Client: The target is a de novo designed protein, a synthetic construct, and the binder is a 76-residue minibinder.
Target sequence: TLQQDRSPDVINIHSLDEYHNIVSENILTVLWFWASDCGPCKEIEEPLKKMAEDFPNVVFAKVNAEENQKIVEKLNVKSLPTAIIAKGGKYLGHVVGADPDRLREKVQNIIANLEHHHHHH
Starting binder sequence: MVKIEFPEKNEKLEKFKKKLEKILKKLEKNPNDDDAYDELLEVFDEIWEEFPDYRFYPYLRVKKGPSIEIRLYKPR

Here is the predicted structure of the unmutated complex.
């Protein structure tokens, strides 16, 4: 059964190749880093799913830090959970720690800034 | 609350723990204190430099009982 305006779920990234494919798109992407023994990481999973529904034009992806150390090193992730926000391979911001409200606010602000700067050029 | 797990008592880690506790208090008062986040990451770098043979990723909670958990272990 089709559901109108259904946003995609949070994408699982399993390799550096998958990471490159996703970030090469000119679509705002939130990369969420986690680990299986990370208690605070569990607190973000449901809020992240809700954000994916609320922001259907934003790609939300999760990266297991234990399995993707090359990505972790490339993006200089130093604690978990951490969200990296990027578009077209360009870093736009990050949120350190389990704070879903701050992540939502950051994403909203970045969207607003991209719309203003685009119109001025 | 800051918790650092290490096989033996270590005075350098106790000093790092105190630094992290002060920074965490800043974040508890203002979760948007970007300078405090920078300070936090700098302390993590200092720990990585002091203990280069160990692995760890700090687990950070900012709200609902702010905490930092660090477990240093030697990788295989």
């Amino acid at each position: 059964t089709l559901q109108q305006d259904r946003s995609p779920d949070v994408i699982n990234i399993h390799s550096l190749d998958e990471y490159h494919n996703i970030v090469s798109e000119n679509i705002l992407t939130v990369l969420w880093f986690w680990a299986s023994d990370c208690g605070p990481c569990k607190e973000i999973e449901e809020p992240l799913k809700k954000m994916a529904e609320d922001f259907p034009n934003v790609v939300f992806a999760k990266v297991n830090a234990e399995e993707n150390q090359k990505i972790v090193e490339k993006l200089n992730v130093k604690s978990l959970p951490t969200a990296i926000i990027a578009k077209g391979g360009k870093y736009l911001g990050h949120v350190v720690g389990a704070d879903p409200d701050r992540l939502r606010e950051k994403v909203q602000n970045i969207i607003a800034n991209l719309e203003h700067h685009h119109h001025h050029h | 609350m800051v918790k650092i797990e290490f096989p033996e008592k270590n005075e350098k880690l106790e000093k790092f723990k105190k630094k992290l506790e002060k920074i965490l208090k800043k974040l508890e008062k203002n979760p948007n204190d970007d300078d405090a986040y920078d300070e936090l990451l700098e302390v993590f770098d200092e720990i990585w430099e002091e203990f280069p043979d160990y692995r760890f990723y700090p687990y950070l909670r900012v709200k609902k009982g702010p905490s930092i958990e660090i477990r240093l272990y030697k990788p295989r």
Every structure here is predicted, and every change in binding is a computational model's judgement of those interfaces, not a measurement. Round one edits the binder's second helix: Phe44 to Val. What happens?

Consultant: The edit is predicted to bind worse, so the starting design remains the parent. Phe44 lies against the target's Ser79. With Val44 the model settles on no reliable pose, so there are no new contacts to compare. The smaller side chain offers less surface to Ser79, which may be part of the reason.

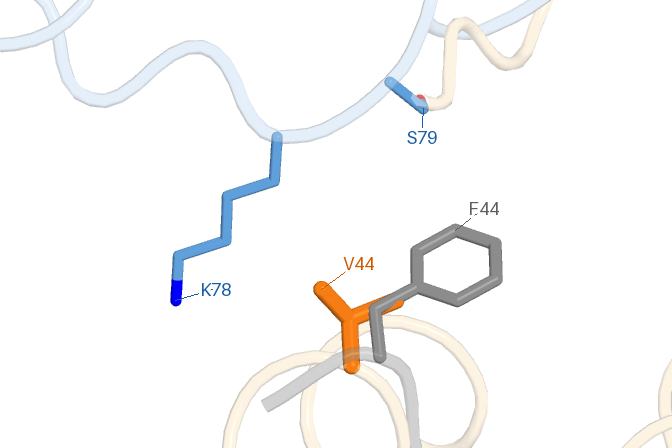
Phe44 to Val, modelled on the earlier design's pose, near the target's Lys78 and Ser79, with the old side chain gray, the new one orange and the target blue. The close-ups each come from a single predicted structure, whose polar contacts are dashed; the discussion ignores those that don't recur across predictions.

Client: Round two pairs two edits: Tyr37 to Asp, on the second helix, and Pro58 to Gln, in the loop before the second strand. How does the pair do?

Consultant: The modelled interface deteriorates badly, and the parent is unchanged. Tyr37 covers the target's Val96 and Arg102. Pro58 rests on Ser79 and shares a backbone-to-backbone hydrogen bond with Leu80. Neither replacement has a dependable placement in the model. Asp37 could in principle attract Arg102, but it gives up the aromatic surface beside Val96, a plausible cost. The round can't say which edit does more harm.

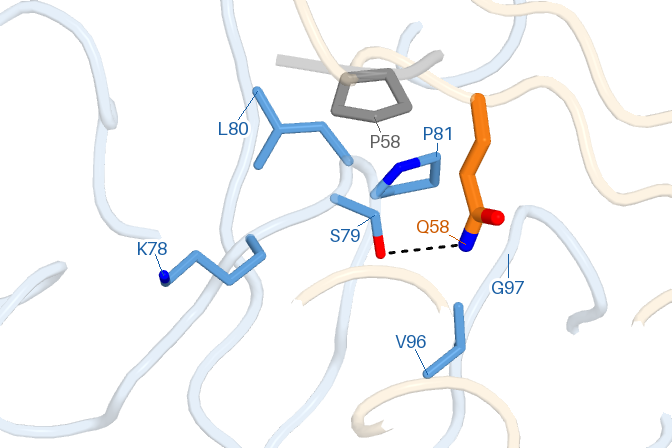
Pro58 to Gln, with the target's Ser79, Leu80 and neighboring residues.

Client: Round three also makes two edits: Leu60 to Val, on the second strand, and Lys63 to Ala, in the loop just after it. What does the model say?

Consultant: This pair is predicted to bind better and becomes the new parent. Val60 keeps the backbone hydrogen bonds with the target's Leu80 and Ala98 and still touches Gly97, though it no longer reaches Val96. Lys63 loses its salt bridges with Asp99 and Asp101. Ala63 stays against Asp99 and gains a backbone hydrogen bond with Ala98. Elsewhere, Leu41 now reaches Val96, and Val62 bonds to Ala98 through its backbone. Perhaps smaller side chains suit the close approach of the two backbones here, but the gain belongs to the pair.

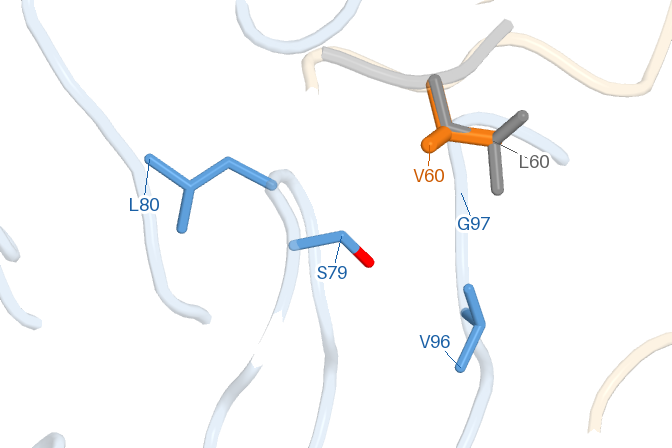
Leu60 to Val, beside the target's Leu80, Val96 and Gly97.

Client: On that new parent, round four changes two residues of the second helix: Tyr37 to Gly and Leu41 to Phe. Better or worse?

Consultant: Far worse, by the model's prediction, so the parent stays. Tyr37 had been covering Val96 and Arg102, while Leu41 lay on Lys78 and Val96. Neither new residue is placed with confidence. Gly37 has no side chain to cover anything, which probably hurts, but the effect of Phe41 can't be separated from it.

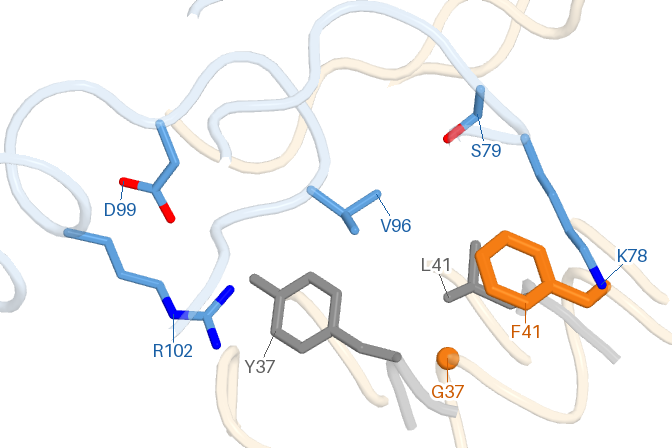
Leu41 to Phe and Tyr37 to Gly, near the target's Lys78, Val96 and Arg102.

Client: Round five is a single edit in the loop: Pro58 to Leu. Does the interface tolerate it?

Consultant: No, the modelled interface deteriorates sharply, and the parent holds. Yet Leu58 keeps both of proline's interactions, the contact with Ser79 and the backbone hydrogen bond with Leu80. The changes are elsewhere: Asn32 loses its hydrogen bond to Arg102 and Leu41 leaves Lys78, while Tyr37 gains a hydrogen bond to the backbone of Val96 and Val62 meets Asp99. Those shifts don't fully explain so large a drop. Losing proline's rigid ring is one possible cause.

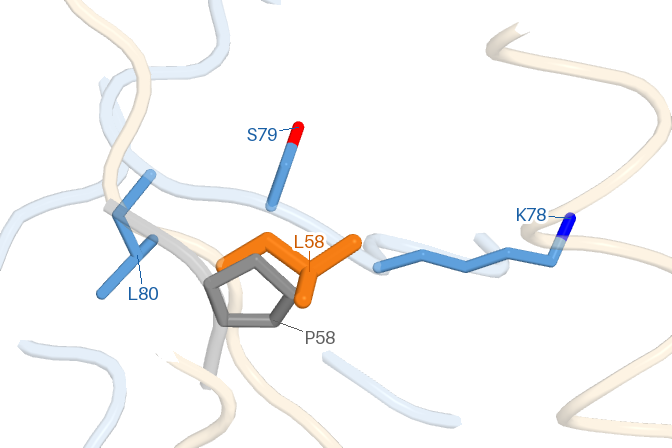
Pro58 to Leu, with the target's Lys78, Ser79 and Leu80.

Client: Round six replaces two tyrosines with valine: Tyr57 in the loop and Tyr59 on the second strand. What follows?

Consultant: The double edit is predicted to bind worse, and the parent stays. Tyr57 covers the target's Val72 and Leu80; Val57 keeps Leu80 and touches Ser79, but loses Val72. Tyr59 hydrogen-bonds to Asp37 and lies against Asp37, Cys38, Pro40 and Leu80. Val59 keeps only Cys38 and Pro40. Valine has neither the ring nor the hydroxyl of tyrosine, a likely reason for the loss, though the two positions can't be ranked from this.

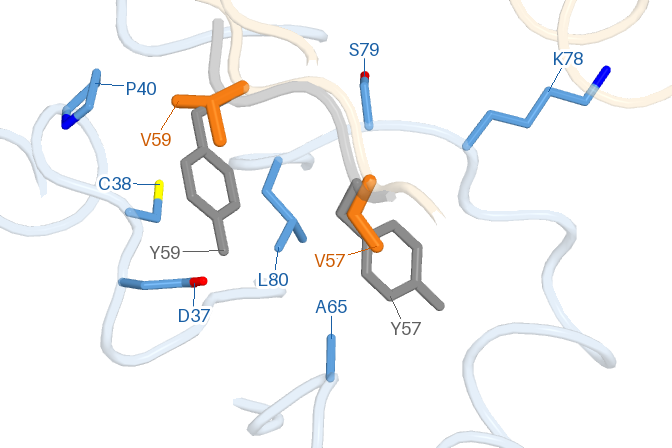
Tyr59 to Val and Tyr57 to Val, around the target's Asp37, Pro40, Ser79 and Leu80.

Client: Round seven tests one of those positions alone: Tyr59 to Lys. Asp37 is close by, so how does a positive charge fare?

Consultant: Far worse, in the model's view; the parent is kept. The modelled Lys59 has no trustworthy position, so a salt bridge with Asp37 can't be claimed. What is given up is tyrosine's combination of a hydrogen bond to Asp37 and broad contact with Cys38, Pro40 and Leu80. A flexible charged chain probably can't replace that aromatic surface.

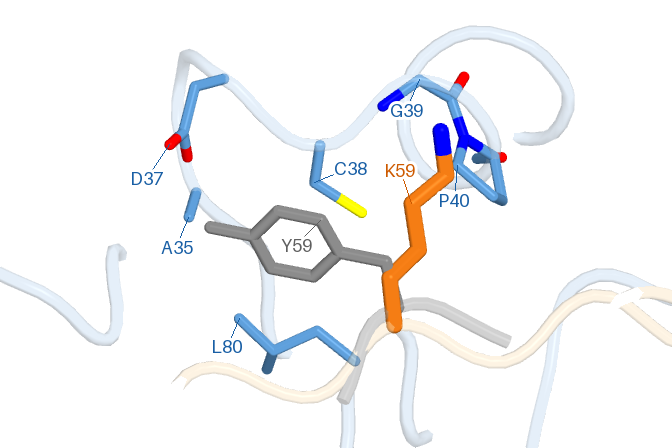
Tyr59 to Lys, modelled on the earlier design's pose, near the target's Asp37, Cys38, Pro40 and Leu80.

Client: Round eight returns to the second strand with Val60 to Phe. What is the result?

Consultant: The modelled interface deteriorates greatly, leaving the parent in place. Val60 pairs through its backbone with Leu80 and Ala98 and sits on Gly97. Phe60 gets no confident placement, so the fate of those bonds is unclear. The likeliest problem is size, with a bulky ring put where the strand runs close to the target.

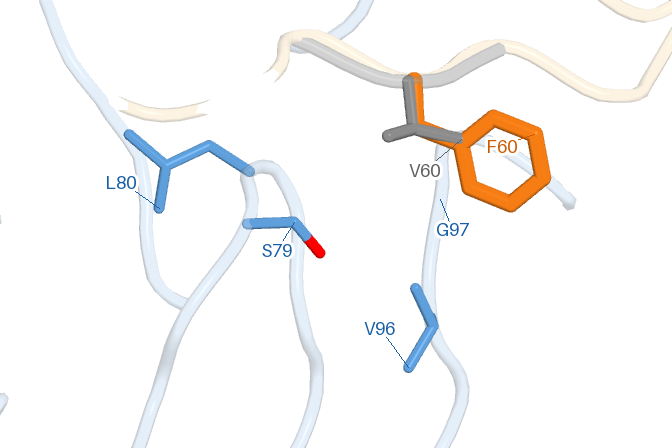
Val60 to Phe, beside the target's Leu80, Val96 and Gly97.

Client: Round nine combines Leu40 to Glu, on the second helix, with Pro58 to Leu in the loop. Does the combination change the picture?

Consultant: It is predicted to bind far worse, and the parent remains. Leu40 has only a light touch on Val96, while Pro58 holds its place by Ser79 and Leu80. Neither new side chain is confidently positioned. Pro58 to Leu already fares far worse alone on this same parent, so the drop needs no contribution from Glu40, whose own effect stays unknown.

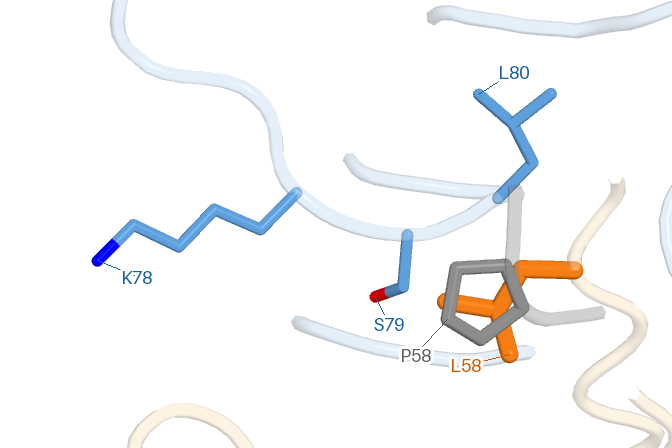
Pro58 to Leu, modelled on the earlier design's pose, with the target's Lys78, Ser79 and Leu80.

Client: In round ten the edits are Pro58 to Ala and, on the second strand, Arg61 to Tyr. How do they score together?

Consultant: Worse, so the parent doesn't change. Ala58 keeps Ser79 and the backbone bond with Leu80, and adds another with Lys78. Arg61 touches Pro40 and Glu43 and forms a salt bridge with Glu43; Tyr61 keeps both contacts and adds Gly39, but has no charge to pair with Glu43. That lost pairing may matter. Pro31's backbone hydrogen bond to Arg102 and Leu41's contact with Lys78 also go, while Val62 gains Asp99. The edits' shares can't be separated.

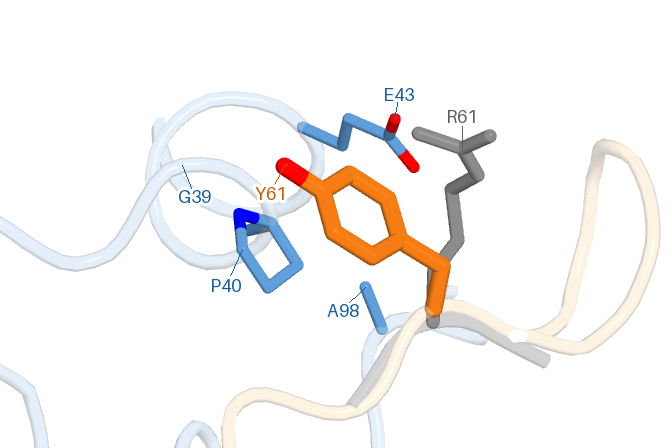
Arg61 to Tyr, near the target's Gly39, Pro40 and Glu43.

Client: Round eleven edits the loop ahead of the second helix: Asn32 to Leu. What does that do?

Consultant: It is predicted to bind worse, and the parent carries on. Asn32 makes a hydrogen bond to the target's Arg102. Leu32 only grazes that residue. The simple inference is that a greasy side chain can't offer the charged arginine a polar partner.

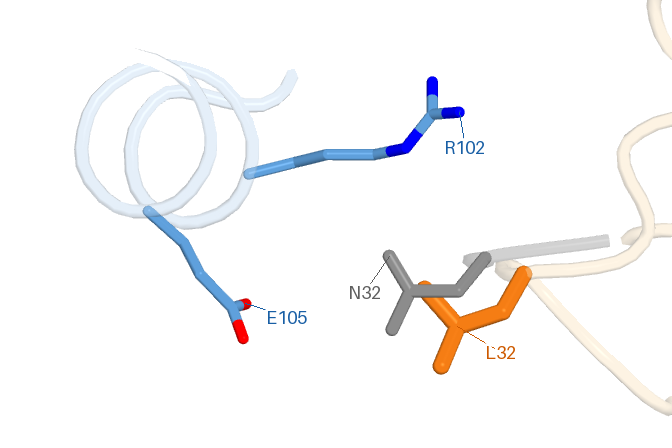
Asn32 to Leu, with the target's Arg102 and Glu105.

Client: Round twelve takes Pro58 to Gly and Val60 to Leu. Where does that leave the interface?

Consultant: The modelled interface deteriorates, and the parent stands. Gly58 forms backbone hydrogen bonds with Lys78, Ser79 and Leu80, but no longer lies against Ser79. Leu60 keeps valine's interactions and reaches Val96 again. Against that, Leu41 loses Lys78 and Ala63 loses its backbone bond with Ala98. Glycine's flexibility in place of proline's stiffness may be a cost, but this round doesn't isolate it.

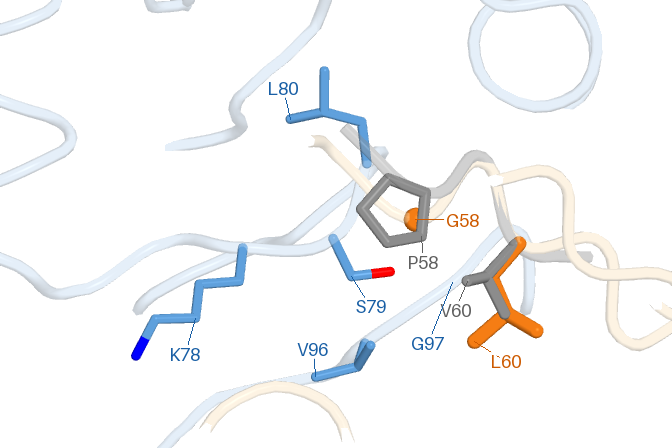
Val60 to Leu and Pro58 to Gly, around the target's Ser79, Leu80, Val96 and Gly97.

Client: Round thirteen is a single edit on the second helix, Leu41 to Asp. What does the model make of it?

Consultant: Binding is predicted to be better, and Asp41 joins the parent. Leu41 touched both Lys78 and Val96; Asp41 keeps Lys78 and drops Val96. A negative charge beside a lysine is a reasonable explanation, although the model shows contact there and not a defined salt bridge.

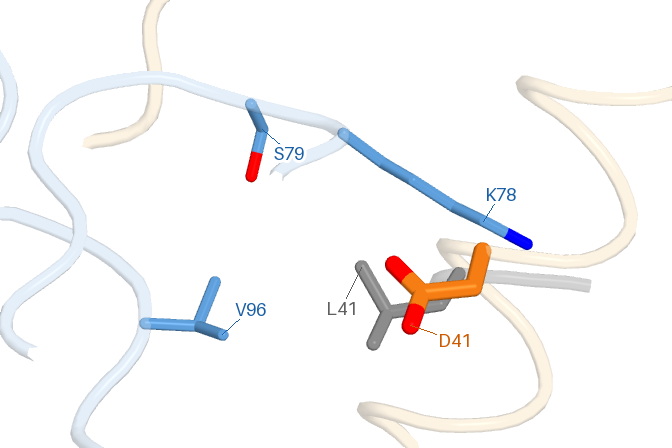
Leu41 to Asp, near the target's Lys78, Ser79 and Val96.

Client: Round fourteen moves to the loop after the second strand: Lys64 to Gly. Any effect?

Consultant: The prediction is about the same, so the parent is left as it is. Neither Lys64 nor Gly64 has a steady contact with the target, which fits the lack of change.

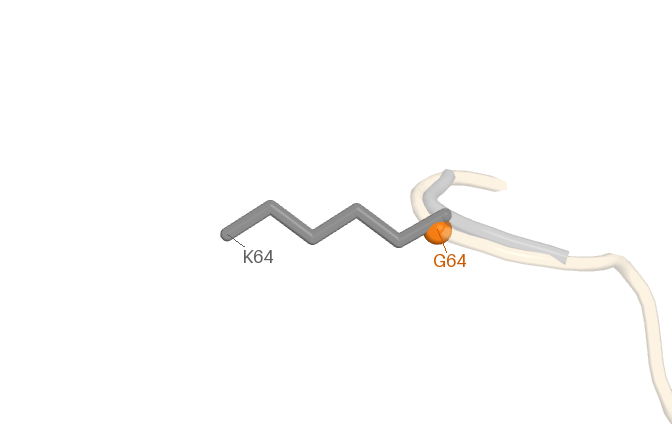
Lys64 to Gly, with no target residue close enough to be drawn.

Client: Round fifteen repeats Phe44 to Val, now on a parent carrying Asp41, Val60 and Ala63. Is the answer the same as in round one?

Consultant: No, this time the modelled interface improves, and Val44 enters the parent. Phe44 lay on Ser79, while Val44 makes only slight contact with Lys78. Around it, Tyr57 gains contact with Lys78 and Val62 with Gly97, but Asp34 loses its salt bridge with Arg102. These contacts don't settle why the verdict reverses. The background clearly matters, but which earlier edit is responsible isn't shown.

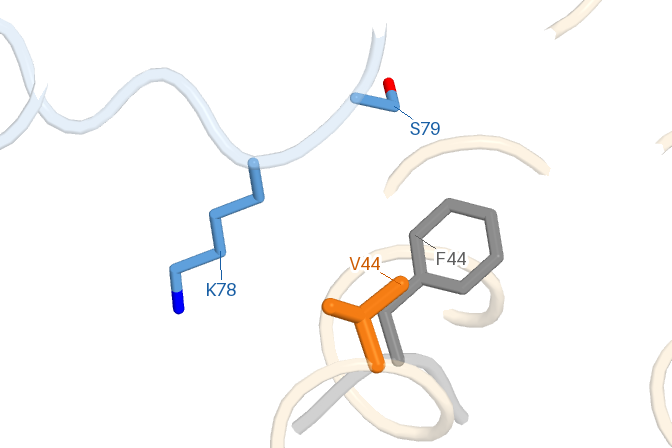
Phe44 to Val on the later parent, with the target's Lys78 and Ser79.

Client: Round sixteen puts another positive charge on the second strand, Tyr59 to Arg. Does arginine do any better than lysine did?

Consultant: It is also predicted to bind far worse, so the parent keeps Tyr59. Here the pose can be read: Arg59 forms salt bridges with Asp37 and Glu66 and still touches Cys38 and Pro40. It loses Leu80, and the binder's own Arg71 loses its salt bridge with Asp37. The new charge pairs evidently don't make up for the missing tyrosine, perhaps because its aromatic surface is gone.

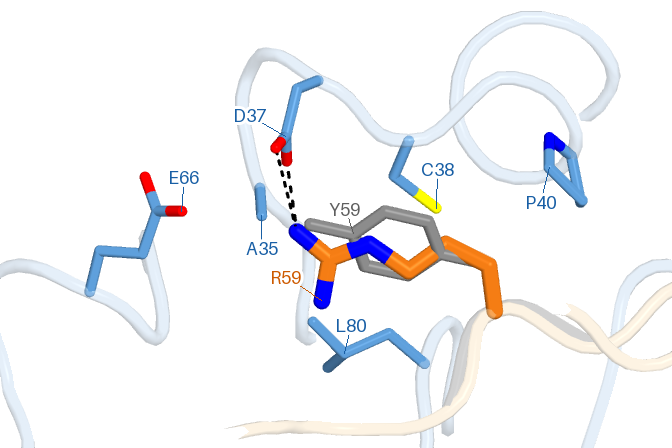
Tyr59 to Arg, near the target's Asp37, Cys38, Pro40 and Glu66.

Client: Round seventeen tries Val60 to Phe again, on the current parent. Does the new background help?

Consultant: It doesn't: the prediction is again far worse, and the parent stays. Phe60 keeps both backbone hydrogen bonds and the contact with Gly97, and even gains Val96. The one listed loss is Pro31's backbone hydrogen bond to Arg102, which seems too little to explain the drop. Strain from the ring's bulk is a possible cause that a contact list wouldn't reveal.

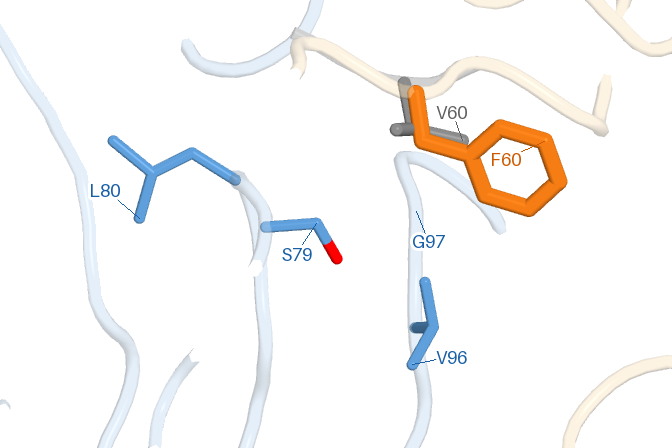
Val60 to Phe on the later parent, beside the target's Leu80, Val96 and Gly97.

Client: Round eighteen pairs Tyr37 to Arg, on the second helix, with Arg61 to Lys, on the second strand. What comes of it?

Consultant: The pair is predicted to bind far worse, and the parent is retained. Tyr37 touched Val96 and hydrogen-bonded to Arg102. Arg37 finds a salt bridge with Asp99 but sits close to Arg102, where like charges should repel. Lys61 keeps Pro40 and the salt bridge with Glu43, so its contacts look intact. Trp48 gains a hydrogen bond to the backbone of Lys78, while Asp41 and Tyr57 lose contact with Lys78 and Pro31 loses its bond to Arg102. Arg37 looks the likelier culprit, but the pair was never split.

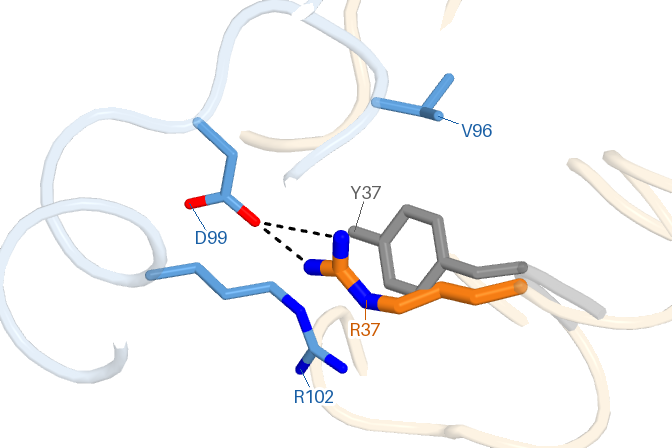
Tyr37 to Arg, with the earlier binder laid onto the new pose, near the target's Val96, Asp99 and Arg102.

Client: Which design stands as the overall best?

Consultant: The parent that came out of round fifteen, with Asp41, Val44, Val60 and Ala63. It is predicted to bind far better than the starting design.
Best binder sequence: MVKIEFPEKNEKLEKFKKKLEKILKKLEKNPNDDDAYDELDEVVDEIWEEFPDYRFYPYVRVAKGPSIEIRLYKPR

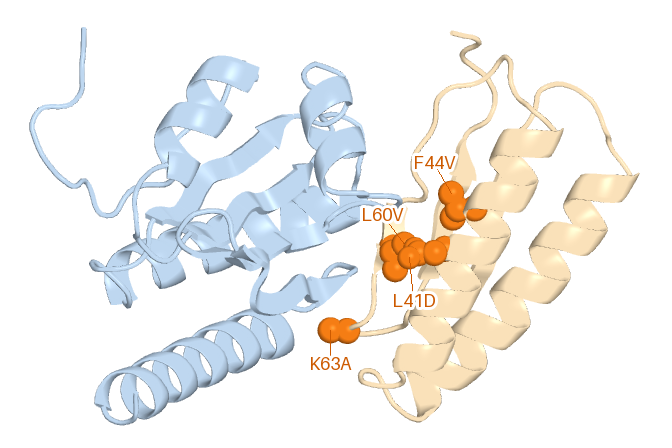
The whole final complex, target pale blue and binder pale orange, with the side chains that differ from the start shown as orange spheres.

Client: So what does this target want from a binder?

Consultant: The predictions favor a backbone-paired strand with a tyrosine next to it in sequence. Val60 bonds through its backbone to Leu80 and Ala98, and a compact side chain suits it: phenylalanine fares far worse on two parents, even when the contacts survive. At 59, keep tyrosine, which serves Asp37 and the greasier surface of Cys38, Pro40 and Leu80 together. Lysine and arginine each fail badly there alone, and valine does worse alongside the Tyr57 edit.

Pro58 is best left alone. Leucine is far worse by itself, and glutamine, alanine and glycine all appear in losing pairs. At 37, an aromatic residue that covers Val96 and reaches Arg102 is favored, though aspartate, glycine and arginine were only tried with partners. Near Arg102, polar Asn32 is preferred to leucine.

Around Lys78, acidic side chains fit: Asp41 helps on its own, and Asp45 holds a salt bridge there, though it was never varied. Arg61 faces Glu43, so a positive charge is sensible, if unproven in isolation. Ala63 arrived with Val60, which suggests that a salt bridge to Asp99 can be given up, without proving it. Val44 helps only on the later parent, so an edit that loses once may deserve another try once its surroundings change.

Above all, don't judge an edit by its new contacts alone. Arg59, Arg37 and Phe60 all gain some, and all are predicted to bind far worse, Arg37 with a partner edit.